Redesigning a minibinder against the repressor YtrA

The target is the HTH-type transcriptional repressor YtrA from the PVC group: MLLRIEKGSAVPISRQLVEQVATHVAAGRLKPGARLPSVRELARELAVNQNTILRVYERLTADGLLERRQGQGTFVAESLPRRRPAAHRDRLIEELRQLIRQAQGLGMSAEQLHSLLDEALEQVAHHEEHEEAQRRRKEESNA

The starting design is a 70-residue minibinder with two helices: SERLRERRRAIIERFQRFLLLLLLIFVKRARNGESSGKSSDYALFVFNYMGDIYRRDLEEAEEEEEEEEE

The site includes a target helix carrying R15, E19, A22 and A26, a patch around D63, L65 and L80, and leucine-rich helices from about L92 onward. Every structure and outcome here is computed, and none is measured. Each candidate is made from the best design so far, called the working design, and compared with it. Replacements always refer to the binder.

The first candidate is A43I/Y49I, both in helix 2. A43 only grazes target A26, while Y49 lies against target L60 and hydrogen-bonds to D63. Following A43I/Y49I, the binder is predicted to bind more strongly, and both replacements are kept. I43 rests on target A26, and I49 meets target D63, L65 and R83. Binder F45 also gains contact with target D63, G64 and R83, so better packing may outweigh the hydrogen bonds lost.

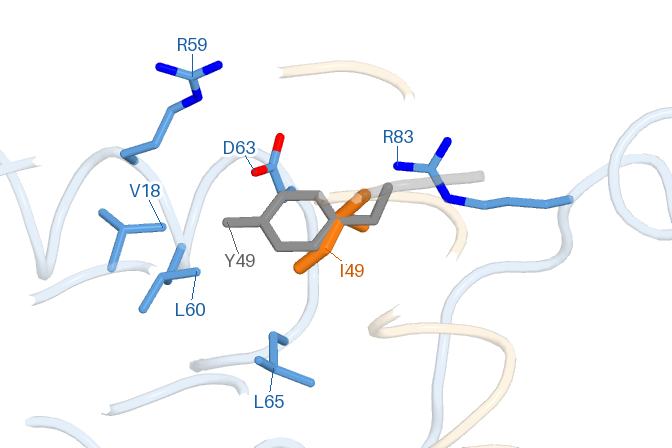
Y49I near target L60, D63, L65 and R83, with the old side chain gray, the new one orange and target residues blue. Throughout, dashed lines are the polar contacts of just the one model drawn; a bond that most other predictions lack is treated as absent in the text.

R14Y/S35A changes helix 1 and the loop. R14 touches target V11 and forms a salt bridge with E19, and S35 hydrogen-bonds to target Q123. The predicted outcome is a looser binder than the working design. Y14 offers target E19 a hydrogen bond but no opposite charge, A35 has no lasting contact, and binder Y54 loses its bond to target E19. Any of these losses could matter.

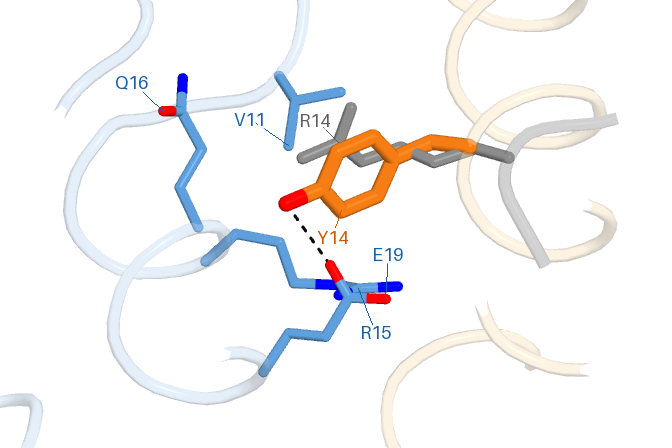
R14Y beside target V11 and E19.

D41R/I53L returns to helix 2, where D41 brushes target L80 and I53 touches target R15 and R59. With this pair, the modelled binder holds the target more firmly and becomes the working design. R41 still only brushes target L80, and L53 stays on target R15. An unfavorable approach between binder R55 and target R91 disappears, but the replaced residues' own contacts do not explain the gain.

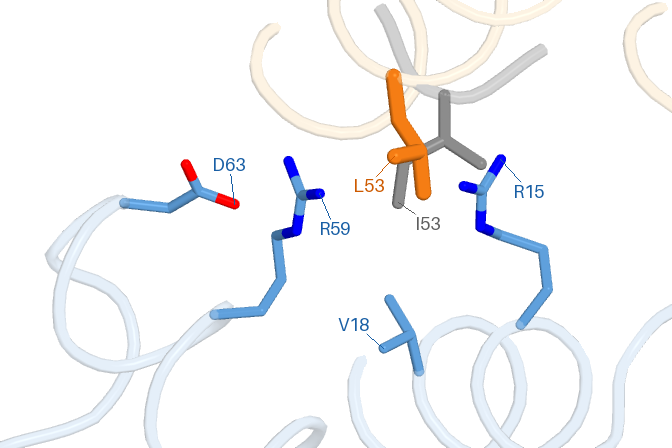
I53L beside target R15, V18 and R59.

In Q16D/D57Q, Q16 of helix 1 starts out hydrogen-bonded to target Q98, and D57 of helix 2 forms a salt bridge with target R15. Following these replacements, predicted binding is far weaker. The shorter D16 finds no stable partner, and Q57 keeps a hydrogen bond to target R15 without the charge pairing. Weakening polar links on both helices is a plausible cause.

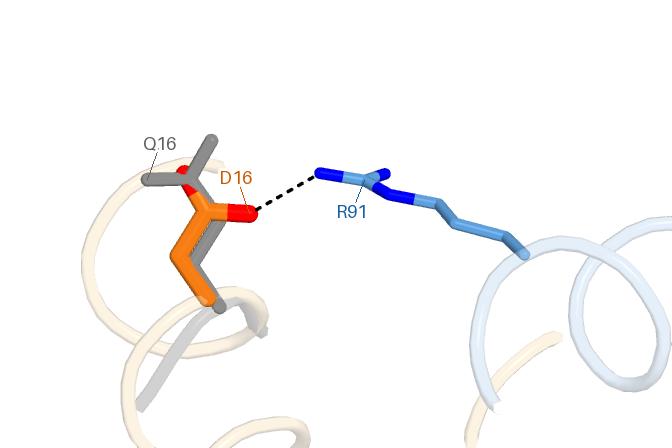
Q16D near target R91, with the old binder laid onto the new pose.

Next is L20Q/D57E. L20 in helix 1 sits among target L99, A103 and L106, and D57 pairs with target R15. This variant is expected to be much looser than the working design. The binder shifts, Q20 lands on target L116, and the salt bridges from binder positions 14 and 57 vanish. Glutamine probably suits the nonpolar patch poorly, and keeping the charge at 57 does not guarantee keeping the bridge.

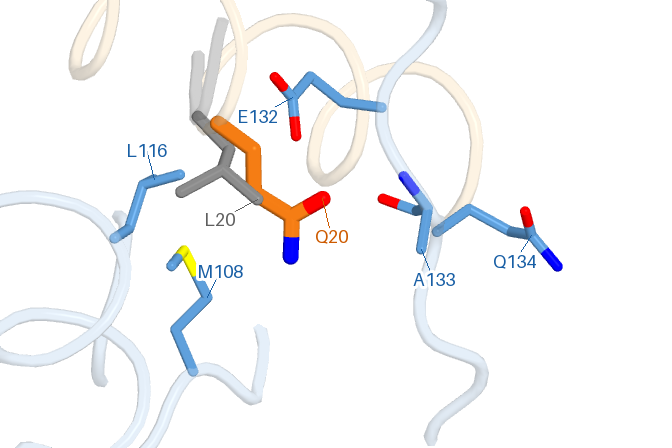
L20Q near target M108 and L116, with the old binder laid onto the new pose.

R14Y/F18K alters two helix 1 neighbors of target E19: R14 pairs with its charge and F18 leans against it. With both replaced, the binder is predicted to hold far less firmly. K18 takes over the salt bridge and Y14 touches only target V11, while the binder moves and its Y54 loses a hydrogen bond. Lysine at 18 apparently cannot stand in for arginine at 14.

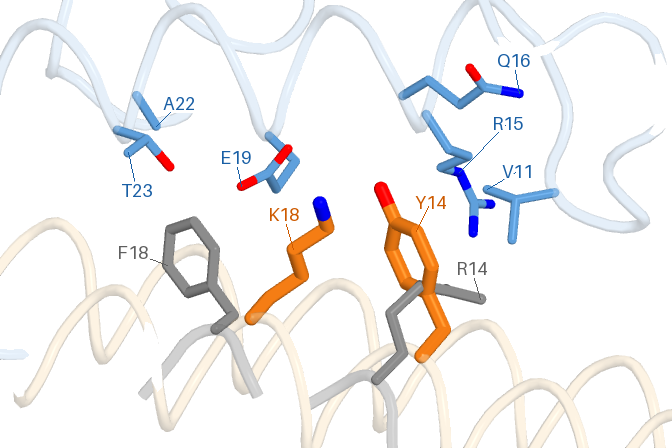
R14Y and F18K around target V11, E19 and A22.

L20F/R31H, also in helix 1, replaces the leucine on target L99, A103 and L106 and an arginine that skims target Q112. Following the change, computed binding is weaker. F20 lies on target L116 instead, and H31 reaches target V124. Like glutamine, phenylalanine leaves the original patch, suggesting that shape matters here as well as hydrophobicity.

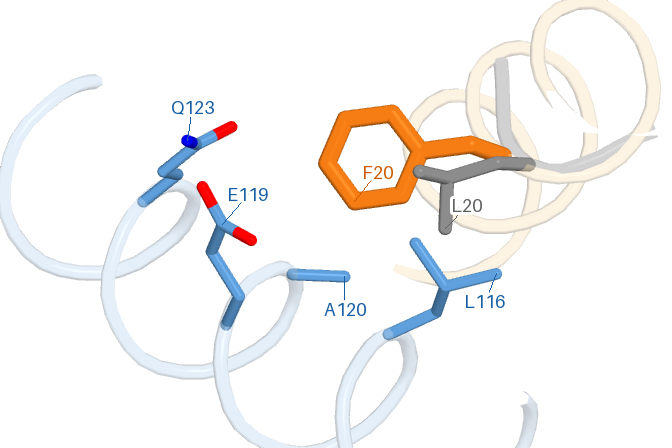
L20F near target L116 and A120, with the old binder laid onto the new pose.

F26K/L44Y involves both helices. F26 contacts target L116 and E119, and L44 contacts target Q123. The prediction is a looser binder than the working design. The binder repositions, and neither new side chain keeps a steady contact. Lost packing is the likely cost, despite a new contact between binder I25 and target A26.

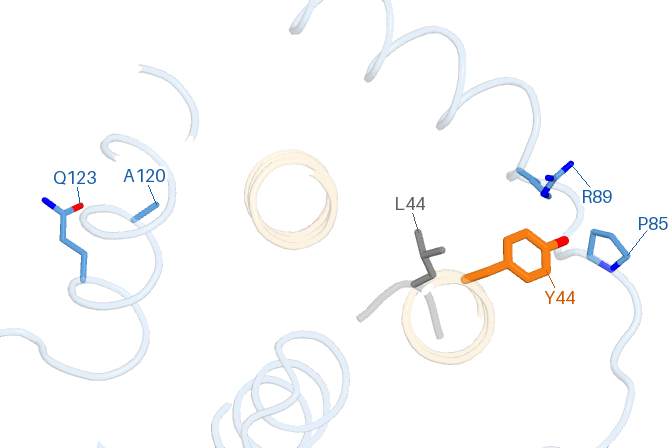
L44Y with target P85, R89, A120 and Q123.

In L19A/V46S, L19 of helix 1 begins on target L99, and V46 of helix 2 on target A22, A26 and L65. With these replacements, the modelled grip is much less firm. A19 still touches target L99, while S46 hydrogen-bonds to the backbone of target A22 but loses A26 and L65. The new bond seems a poor trade for the nonpolar surface removed.

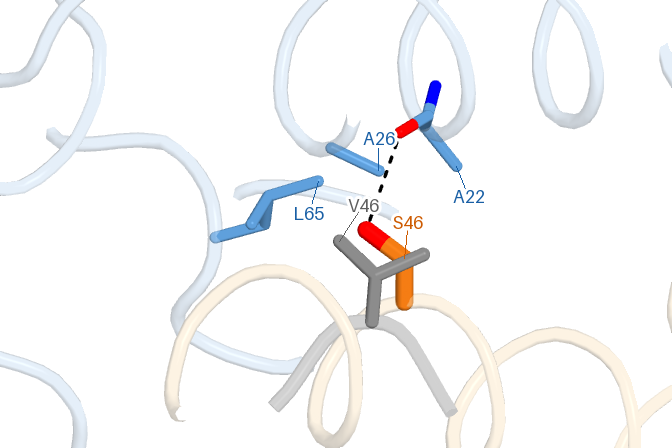
V46S facing target A22, A26 and L65.

L23E/R56Q changes L23 in helix 1, which rests on target M108 and L116, and R56 in helix 2, which lies near the like charge of target R59. Following L23E/R56Q, the binder is predicted to bind far more weakly. Q56 hydrogen-bonds to target R59, but the pose changes, E23 loses target M108 and binder L19 leaves target L99. A charge on this hydrophobic surface probably costs more than the relieved repulsion returns.

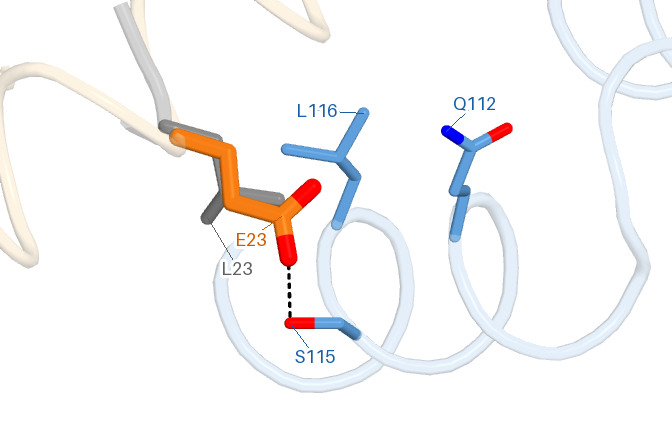
L23E near target Q112 and L116, with the old binder laid onto the new pose.

F18K/R56E revisits the phenylalanine against target E19 and the arginine near target R59. The expected outcome is a tighter binder, and it becomes the working design. K18 forms a salt bridge with target E19, this time alongside binder R14, and E56 bridges to target R15 and R59. Matching charges is the likely benefit, though the two contributions cannot be separated.

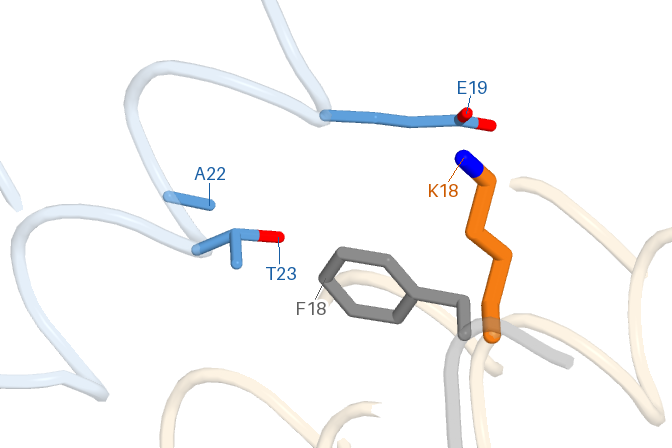
F18K beside target E19, A22 and T23.

R14Y/F45Y replaces the arginine paired with target E19 and the helix 2 ring nestled among target D63, G64, L65, L80, P81 and R83. With two tyrosines, the binder is predicted to hold less firmly. Y14 trades the salt bridge for a hydrogen bond. Y45 bonds to the backbone of target D63 but loses G64 and L65, so either trade may be responsible.

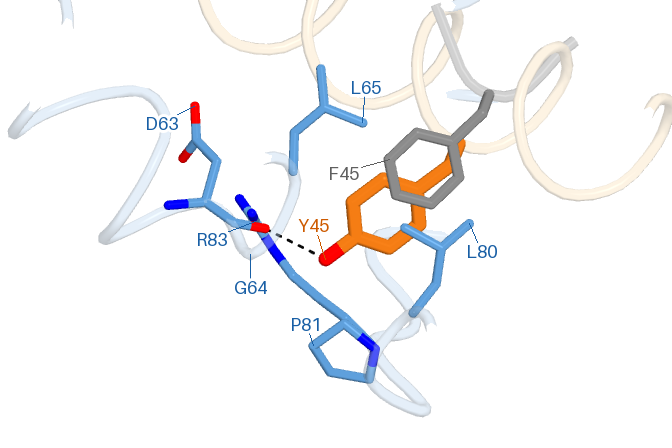
F45Y among target D63, L65, L80 and R83.

R14Y/L22Y changes the same arginine together with L22 in helix 1, which scarcely reaches target A26. Following this pair, computed binding is much weaker. Y14 again lacks the salt bridge. Y22 hydrogen-bonds to target T23 and the E19 backbone, but binder Q16 and L23 lose contacts, perhaps because the larger ring disturbs how helix 1 sits.

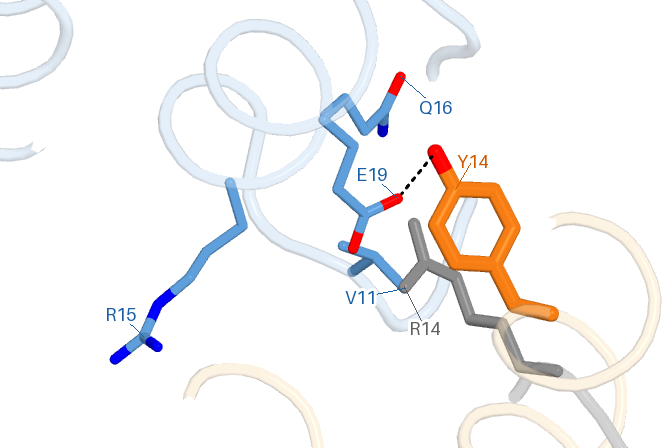
R14Y with target V11, R15, Q16 and E19.

F15L/L23N alters helix 1, where F15 touches target L92 and L23 touches target M108, L113 and L116. This candidate is predicted to be far looser than the working design. Neither new residue stays in contact, the binder shifts, and its L21, F26 and V27 lose packing too. These hydrophobic side chains appear to help seat the whole helix.

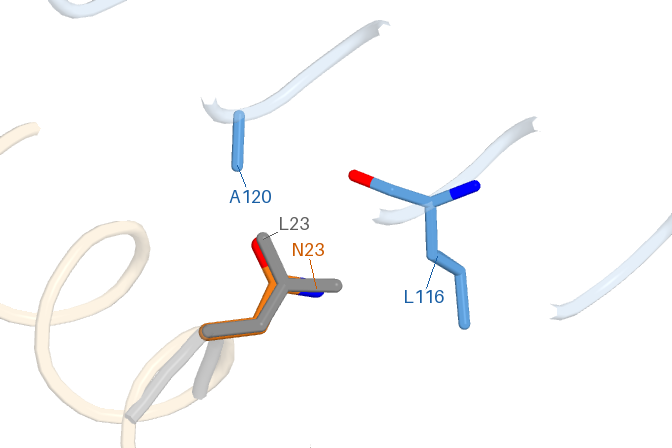
L23N near target L116 and A120, with the old binder laid onto the new pose.

F15M/L53V replaces the ring on target L92 and the leucine on target R15 and E19. With these changes, the modelled binder holds much less firmly. It settles differently, with M15 just grazing target E19 and V53 retaining only target R15. Both residues remain hydrophobic, so lost size or shape is the likelier explanation.

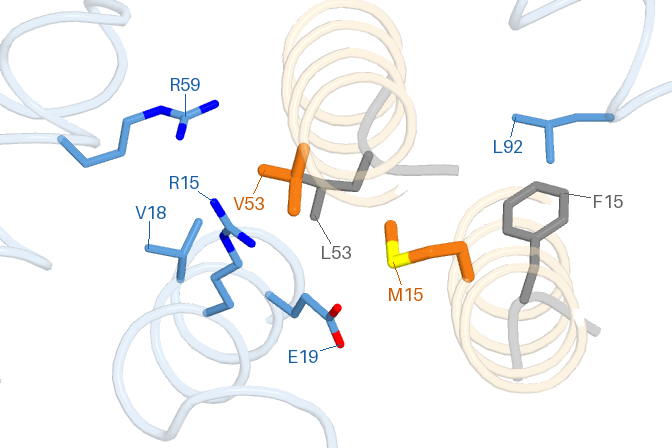
L53V and F15M with target R15, E19 and L92.

V46R/E56Q changes the valine against target A22, A26 and L65 and the glutamate bridging target R15 and R59. Following these replacements, predicted binding is far weaker. The binder cannot be placed reliably, so its new contacts are unknown. Arginine may be too large for the valine's niche, and glutamine cannot form salt bridges.

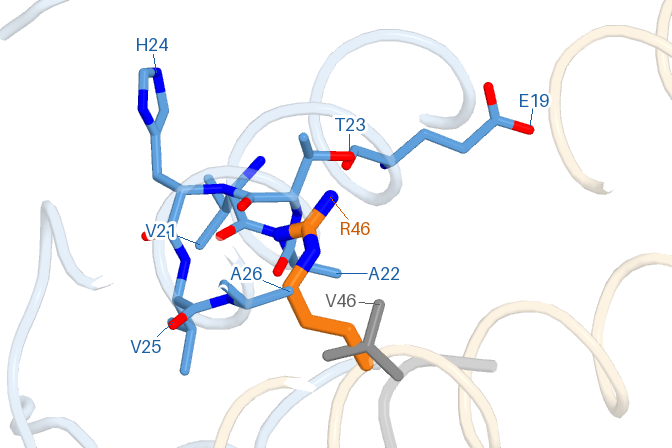
V46R near target A22, V25 and A26, with the variant laid onto the earlier design's pose.

The best design overall is therefore F18K/D41R/A43I/Y49I/I53L/R56E. It is predicted to bind far better than the start, with a confidently modelled interface. Its sequence is: SERLRERRRAIIERFQRKLLLLLLIFVKRARNGESSGKSSRYILFVFNIMGDLYREDLEEAEEEEEEEEE

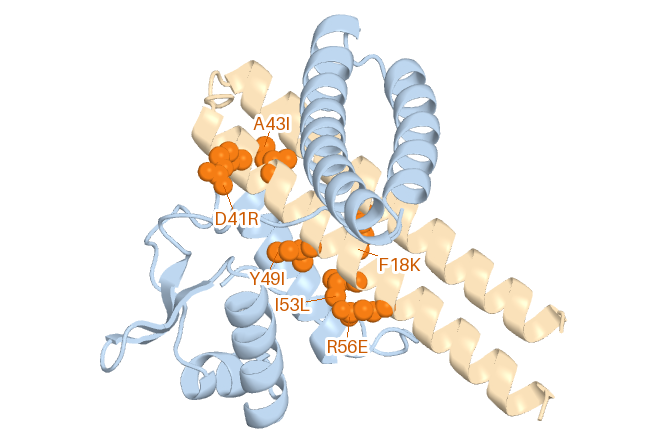
The final complex, with the target pale blue, the binder pale orange and side chains that differ from the start as orange spheres.

Because replacements came in pairs, lessons about single positions are inferences. On binder helix 1, the predictions favor a well-fitted hydrophobic face: F15 on target L92, L19 on target L96 and L99, L20 on target A103 and L106, and L23 and F26 around target L116. On helix 2 they favor aliphatic I43, V46 and I49 against target A22, A26 and L65, aromatic Y42 and F45 by target L80, and leucine at 53.

Around this core they favor complementary charges, with binder R14 and K18 facing target E19, E56 and D57 facing target R15, and E56 also reaching target R59. Binder Q16 adds hydrogen bonds to target E95 and Q98. The predictions argue against polar residues at binder positions 20, 23 and 46, smaller side chains at 15, and giving up a salt bridge or close packing to gain a hydrogen bond.